Mutating a nanobody against ribosomal protein uS5

The starting design is a 115-residue nanobody (VHH) that sets all three CDR loops against the strands and helices of small ribosomal subunit protein uS5 from Pelodictyon phaeoclathratiforme.

Target sequence: MAKTSAKNIRPGELNLKEKLVHINRTAKVVKGGKRFGFNAIVVVGDKEGHVGYGLGKANEVQDAIAKGIEDGKKNVIKVPIVKGTIPHQIVAKFGSAKVMMKPATPGTGLIAGGAVRAVLEMAGIHDILTKSLGSSNPHNVVKAAIKGLQSISDAYDVGERRSKSLKEVFES

Starting design: QLQLVESGGGLVQAGGSMRLSCAASRNIRFMITGWHRQAPGKQRELVAKIDQDRTDYADSVKGRFTISRDNTKNTVYLQMNSLKVEDTAVYYCAAKQYSARGAYWGQGTQVTVSS

Modelled complex:
């Protein structure tokens, strides 16, 4: 059986846990009055290098959370974790959110604000330094953090493919 | 409708320990839950609350009381150590959904600390 690809691990093969990051009440003016609803952002992850986020919208709090969980399970990424941290520094942006993430030595701990902390904890990162450089909107901060981790994963995968290609040429 | 039932109260000597339990009739995993108390002639005050993995305590109980929650049993606990006479009160369990205006309350359990 072939080894699982980091990017193609299916949600059903992971022991995913969830953490509610934020929920807010929404109102829209419609014919006949206002309609109320809820938006939830949820982080899911196995604390072993797999993390994702989901967004849920519903008329009830518990339904919005449940939809967020289901959405998050569909969008899980694998983060290359090296000795409890990320391989290199990244500054990630989404909307007005800007999040710097810097590798740290063992024992440093997870230095992050609440929304970023949820992403990094659920990814299984133990030692990292972060700083929010822009908007504190939890939705954008989570998206920025995930986008940053994805960009590290993408770069890691490209490097592996090139390594194998070179080895095949020289070792055949 | 969420129902909350406290148990574990009673009489205890100063310096002793007691554990309160609050059983919820529904899932409380994504609710803010906690304990309040009301001593005779005083206003009800927050003792401790738990929000997922965050805990907060009143200054008067820090280091002596520990709040915890077992989401599989839908139960919130308050471990009270080094009890003092001034801890004597009716203790109420409370639960609140995010973005809700009100909270659900239990009927309370009496804790009496004797000297």
């Amino acid at each position: 059986m072939a080894k699982t690809s980091a990017k193609n691990i299916r949600p059903g093969e992971l022991n995913l846990k969830e953490k509610l990051v934020h929920i807010n009440r929404t109102a829209k003016v419609v014919k006949g009055g206002k309609r109320f609803g809820f938006n939830a952002i949820v982080v899911v992850g196995d604390k072993e290098g797999h993390v994702g986020y989901g967004l849920g919208k519903a008329n009830e709090v518990q339904d919005a959370i449940a939809k967020g969980i289901e959405d998050g399970k569909k969008n899980v990424i694998k983060v290359p974790i090296v000795k409890g941290t990320i391989p290199h520094q990244i500054v990630a942006k989404f909307g007005s959110a800007k999040v710097m993430m810097k590798p740290a030595t063992p024992g440093t701990g997870l230095i992050a604000g609440g929304a970023v902390r949820a992403v990094l904890e659920m990814a299984g990162i133990h030692d990292i330094l972060t700083k929010s450089l822009g908007s504190s909107n939890p939705h954008n901060v989570v998206k920025a953090a995930i986008k940053g981790l994805q960009s590290i994963s993408d770069a890691y995968d490209v490097g592996e493919r090139r390594s194998k290609s070179l080895k095949e040429v020289f070792e055949s | 409708q969420l129902q909350l039932v406290e148990s574990g109260g009673g009489l205890v000597q100063a310096g002793g320990s007691m554990r309160l339990s609050c059983a919820a009739s529904r899932n409380i995993r994504f609710m803010i839950t906690g304990w309040h108390r009301q001593a005779p002639g005083k206003q009800r005050e927050l003792v401790a609350k738990i929000d997922q993995d965050r805990t907060d305590y009143a200054d008067s109980v820090k280091g002596r009381f520990t709040i915890s929650r077992d989401n599989t049993k839908n139960t919130v606990y308050l471990q009270m150590n080094s009890l003092k006479v001034e801890d004597t009160a009716v203790y109420y369990c409370a639960a609140k959904q995010y973005s809700a205006r009100g909270a659900y309350w239990g009927q309370g359990t009496q804790v009496t600390v004797s000297s």

Residues are numbered sequentially along each chain, without an antibody numbering scheme. In CDR1, R29 forms a salt bridge with target E18 and hydrogen-bonds to its backbone, while F30 rests on target L20, I65 and I69. In CDR2, Q52 meets target L20, and D53 pairs with target K19. In CDR3, Y98 lies against target L20 and I23, S99 touches target F38, and R101 sits near the like charge of target R25.

All structures and changes in binding here come from a model's assessment of each variant's interface, not from measurement. Mutations are always in the nanobody, and each design is made from the best one so far, called the parent.

1. Problem: F30 covers target L20, I65 and I69, and D53 forms a salt bridge with target K19 near the like-charged E121. What does F30M/D53G do? Solution: The pair is predicted to impair binding, so the parent stays. No reliable pose emerges. Losing either the ring on a hydrophobic patch or the charge pair could be responsible.

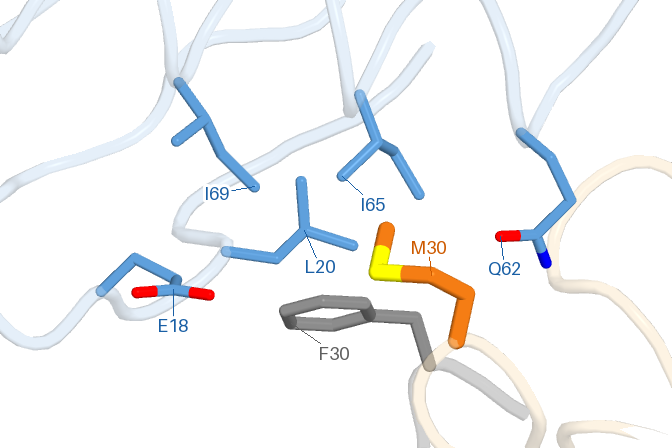
F30M laid onto the parent's pose, with the old side chain in gray, the new one in orange and target E18, L20, Q62, I65 and I69 in blue. Only one of the repeated predictions is pictured each time, with dashes for its possible hydrogen bonds; the description keeps to bonds found in a majority of the models.

2. Problem: K96 has no lasting contact with the target, and S99 touches target F38. How does K96L/S99E fare? Solution: It is predicted to improve binding and becomes the parent. L96 makes no steady contact either, and E99 still touches F38, but the nanobody's Q97 now rests on target V61. CDR3 may have settled differently, though neither mutation can be credited alone.

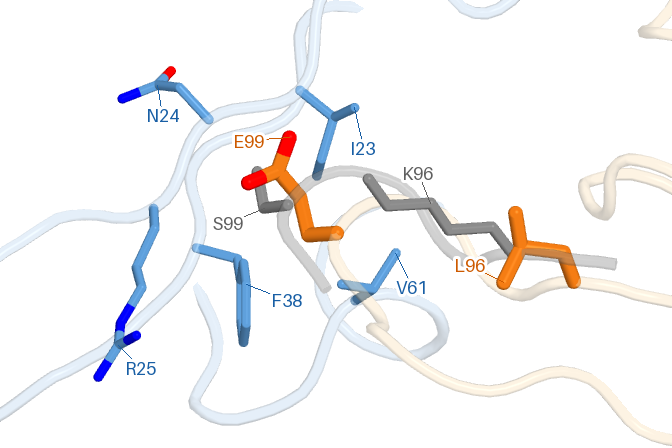
K96L/S99E with target I23, N24, R25, F38 and V61.

3. Problem: R29 pairs with target E18, and Y98 lies on target L20 and I23. What follows from R29K/Y98R? Solution: Binding is predicted to be severely impaired, and the parent is kept. The model cannot place this design with confidence. Lysine preserves the charge at 29, so the likelier cause is a charged arginine facing two aliphatic side chains at 98.

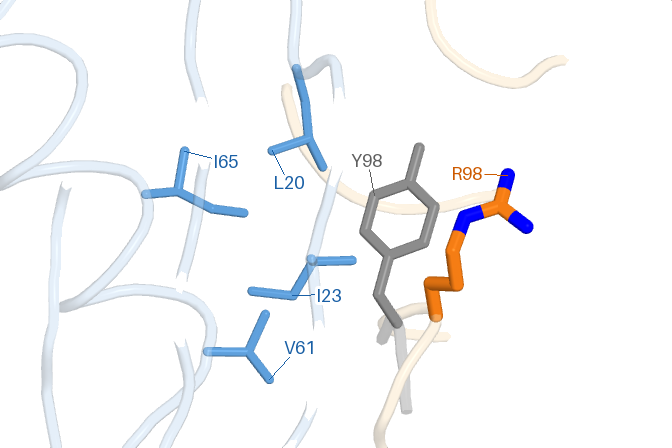
Y98R laid onto the parent's pose, beside target L20, I23, V61 and I65.

4. Problem: R29H/Y98F alters the same salt bridge to target E18 and the same ring on target L20 and I23. Does it help or hurt? Solution: These mutations are predicted to impair binding greatly and are dropped. There is no dependable pose to inspect. Histidine is short and mostly neutral, and phenylalanine lacks tyrosine's hydroxyl, so either change might matter.

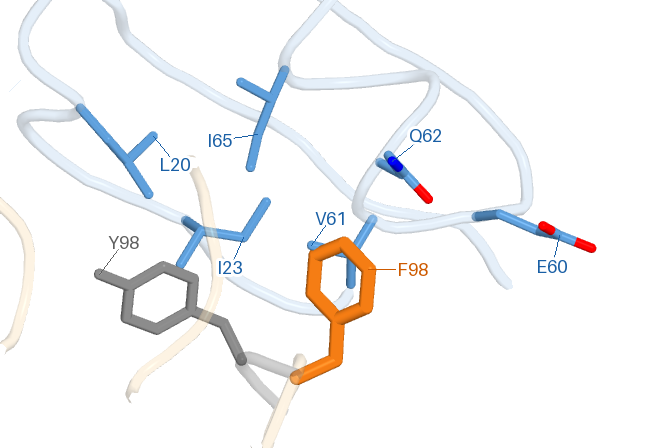
Y98F laid onto the parent's pose, near target L20, I23, V61 and Q62.

5. Problem: Q52 leans on target L20 and hydrogen-bonds to its backbone, while Y98 contacts target L20 and I23. What is the effect of Q52W/Y98M? Solution: The prediction is strongly impaired binding, which leaves the parent in place. The pose is uncertain. Tryptophan may be too bulky to keep the backbone bond, and methionine offers no flat ring for packing.

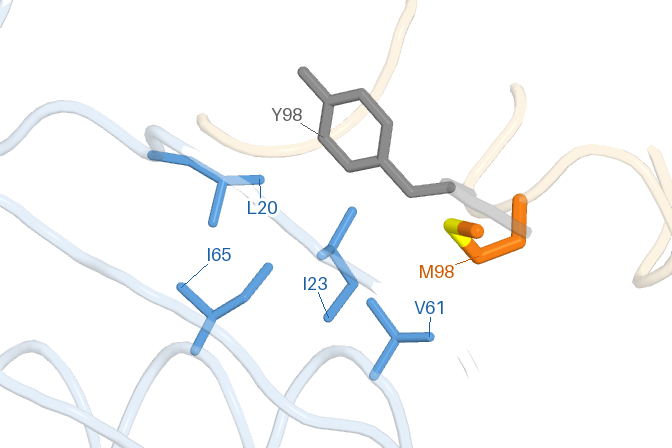
Y98M laid onto the parent's pose, with target L20, I23, V61 and I65.

6. Problem: In the parent, F30 touches target E18, L20, I65 and I69, and Y98 touches target L20 and I23. What happens with F30H/Y98H? Solution: The two histidines are predicted to impair binding sharply and are not kept. No convincing complex forms in the model. Smaller, more polar rings probably suit this largely hydrophobic surface poorly.

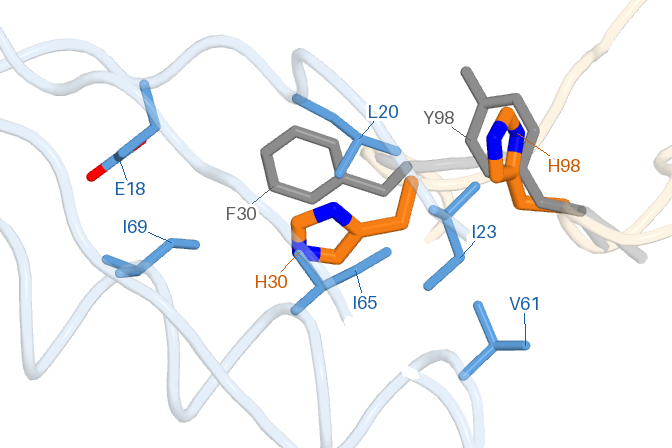
F30H/Y98H laid onto the parent's pose, among target L20, I23, I65 and I69.

7. Problem: E99 touches target F38, and R101 now has no steady partner. How does E99F/R101P compare? Solution: This design is predicted to improve binding, and both mutations carry forward. F99 spreads across target I23, N24, R25 and F38, while P101 makes no lasting contact. The ring's broader packing on the strands is a plausible cause, but proline may also help by stiffening the loop.

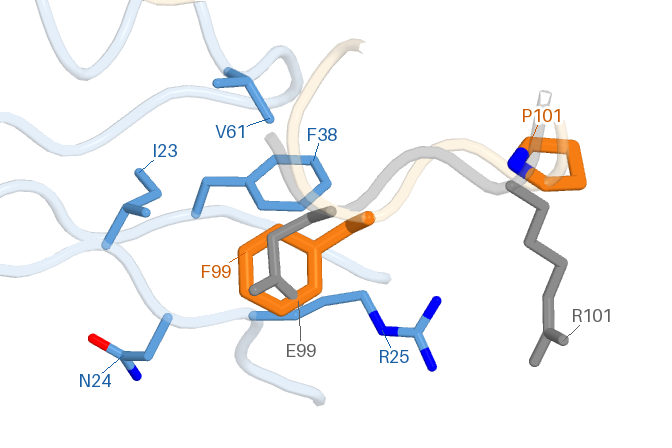
E99F/R101P with target I23, N24, R25, F38 and V61.

8. Problem: R29 forms a salt bridge with target E18. What does R29Q do? Solution: Glutamine is predicted to improve binding and joins the parent. Q29 hydrogen-bonds to E18, so a positive charge appears unnecessary here. The shorter amide may fit more comfortably, although the contacts do not show why it is preferred.

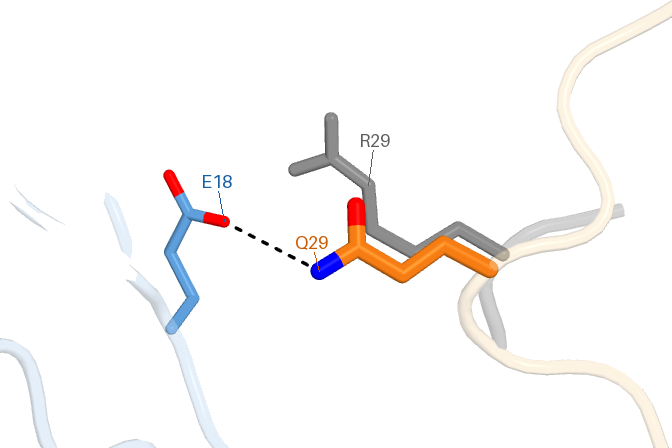
R29Q beside target E18.

9. Problem: Q52 contacts target L20 through both packing and a backbone hydrogen bond. What comes of Q52V? Solution: This mutation is predicted to impair binding severely, so Q52 stays. The model finds no trustworthy pose. Valine is shorter and its side chain cannot hydrogen-bond, which suggests that glutamine's reach and amide matter.

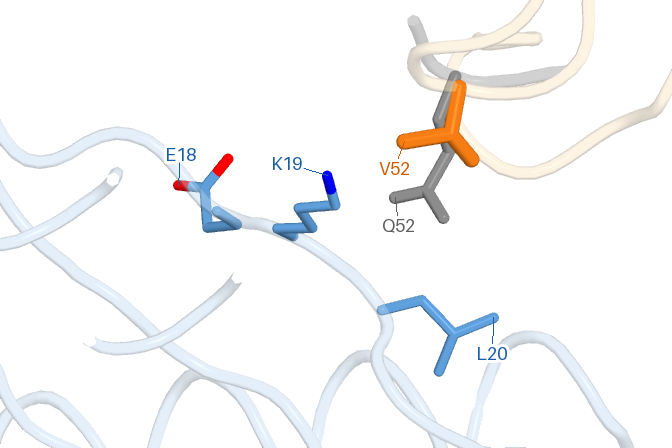
Q52V laid onto the parent's pose, next to target E18, K19 and L20.

10. Problem: Q52 bonds to the backbone of target L20, and F99 covers target I23, N24, R25 and F38. How does Q52Y/F99Q fare? Solution: Predicted binding is greatly impaired, and the parent stands. With no secure pose, the reason is a guess: tyrosine may fail to reproduce the amide's bond, and glutamine at 99 gives up the ring's packing surface.

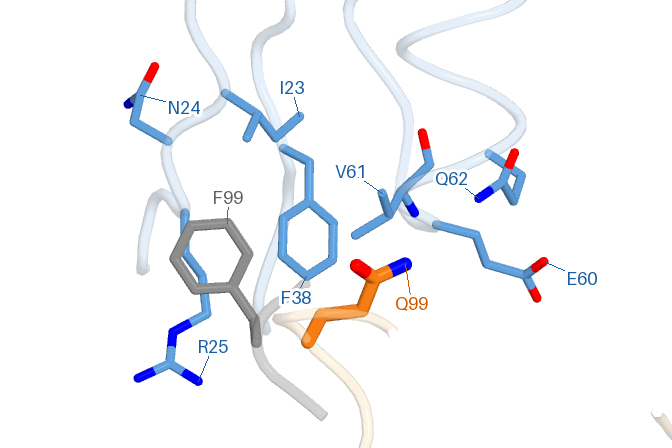
F99Q laid onto the parent's pose, near target I23, N24, R25 and F38.

11. Problem: D53 pairs with target K19 and lies close to target E121. What does D53E change? Solution: It is predicted to impair binding heavily and is discarded. E53 forms its salt bridge with target K47 instead of K19. Since the charge is unchanged, the position of the carboxylate seems to count, and one extra methylene may misplace it.

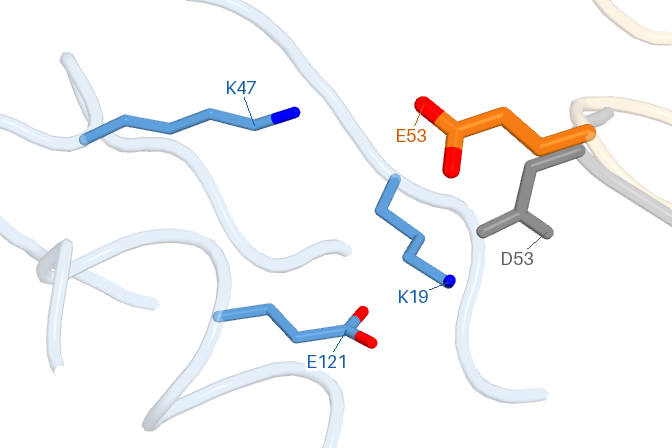
D53E with target K19, K47 and E121.

12. Problem: F99 lies across target I23, N24, R25 and F38. What is the result of F99W? Solution: Tryptophan is predicted to impair binding greatly, and F99 remains. The design has no well-defined pose. Aromatic character alone appears insufficient, perhaps because the double ring is too large for this site.

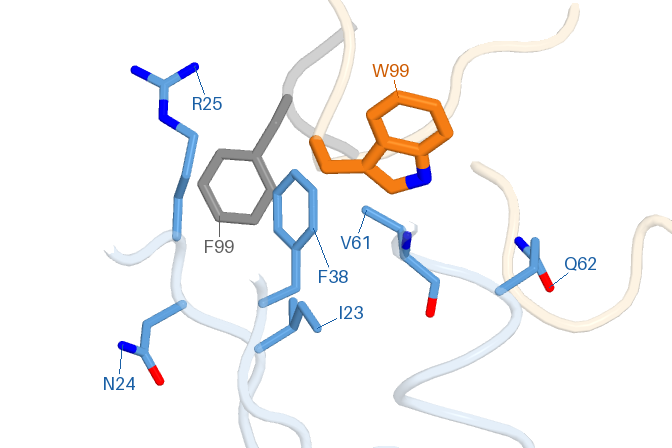
F99W laid onto the parent's pose, beside target I23, N24, R25 and F38.

13. Problem: F30 rests on target L20, I65 and I69, and Y98 now reaches target V61 as well as L20 and I23. What about F30T/Y98H? Solution: A large impairment of binding is predicted, so neither mutation is kept. The placement is unreliable. As in design 6, both positions become smaller and more polar, probably weakening the hydrophobic packing around L20.

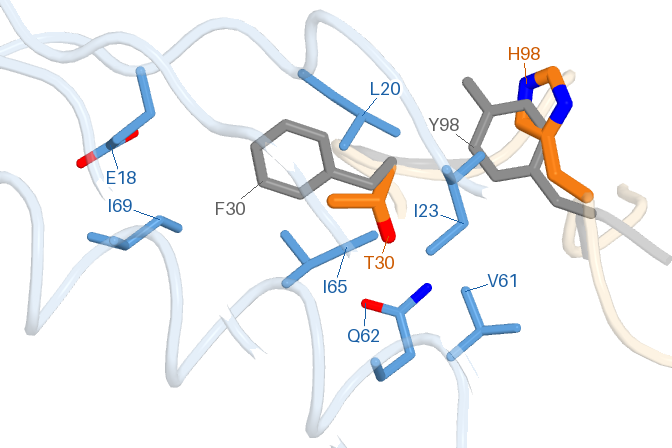
F30T/Y98H laid onto the parent's pose, among target L20, I23, V61, I65 and I69.

14. Problem: M31, in CDR1, only grazes target Q62. How does M31T turn out? Solution: It is predicted to impair binding severely, and the parent is retained. No clear pose results, and so slight a contact does not explain the loss. Methionine may support the shape of the loop that presents F30.

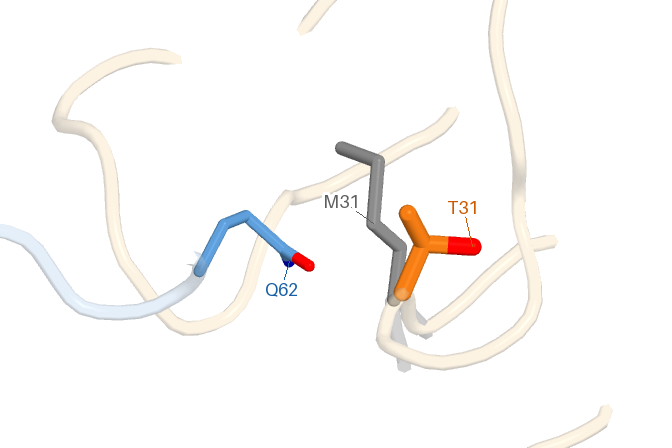
M31T laid onto the parent's pose, near target Q62.

15. Problem: Q52 hydrogen-bonds to the backbone of target L20, and F99 sits on target I23, N24, R25 and F38. What does Q52F/F99I do? Solution: Together they are predicted to impair binding greatly, and the parent stays. The nanobody adopts a different pose, with F52 on target I23, N24, F38 and V61, and I99 on target E18, K19, L20 and I65. The two positions roughly trade sites, and the new packing apparently fails to make up for the original arrangement.

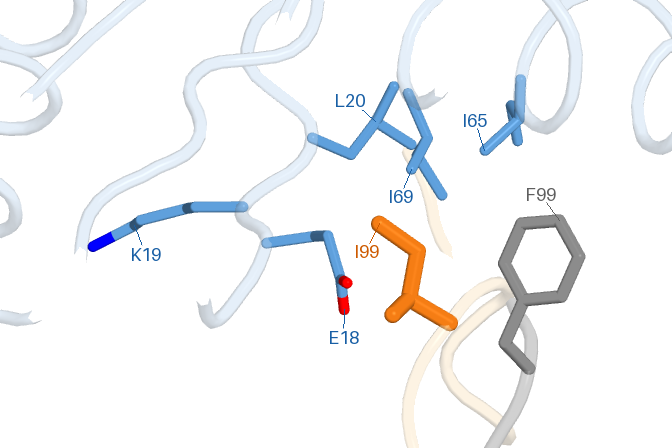
F99I with the parent laid onto the new pose, near target E18, K19, L20, I65 and I69.

The best design overall carries R29Q/K96L/S99F/R101P: QLQLVESGGGLVQAGGSMRLSCAASRNIQFMITGWHRQAPGKQRELVAKIDQDRTDYADSVKGRFTISRDNTKNTVYLQMNSLKVEDTAVYYCAALQYFAPGAYWGQGTQVTVSS

It is predicted to improve binding greatly over the starting design, although its modelled interface is only moderately confident.

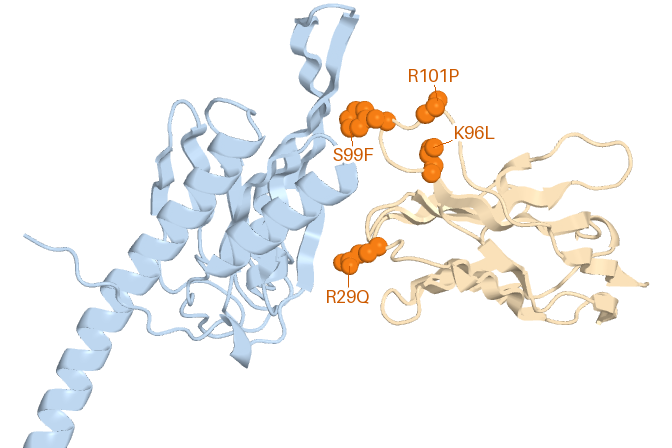
The final complex, with the target in pale blue, the nanobody in pale orange and the side chains of R29Q/K96L/S99F/R101P as orange spheres.

For this target, the predictions favor aromatic side chains on the hydrophobic surface where strands meet helix. The nanobody's F30 covers target L20, I65 and I69, its Y98 covers target L20, I23 and V61, and its F99 covers target I23, N24, R25 and F38. Every design that replaces F30 or Y98 fares worse, though neither is mutated alone. At 99, phenylalanine is clearly preferred to the larger tryptophan.

Around these rings, the predictions favor polar side chains of a particular length: an amide at 52 for the backbone of target L20, aspartate at 53 for target K19, and glutamine at 29 for target E18. The nanobody's Q97 adds packing against target V61 and Q62 and a hydrogen bond to Q62. L96 and P101 belong to the favored CDR3 without steadily touching the target. The predictions argue against small or polar replacements at 30 and 98, hydrophobic or aromatic ones at 52, a longer acid at 53, and assuming that a residue with little contact, such as M31, is free to change.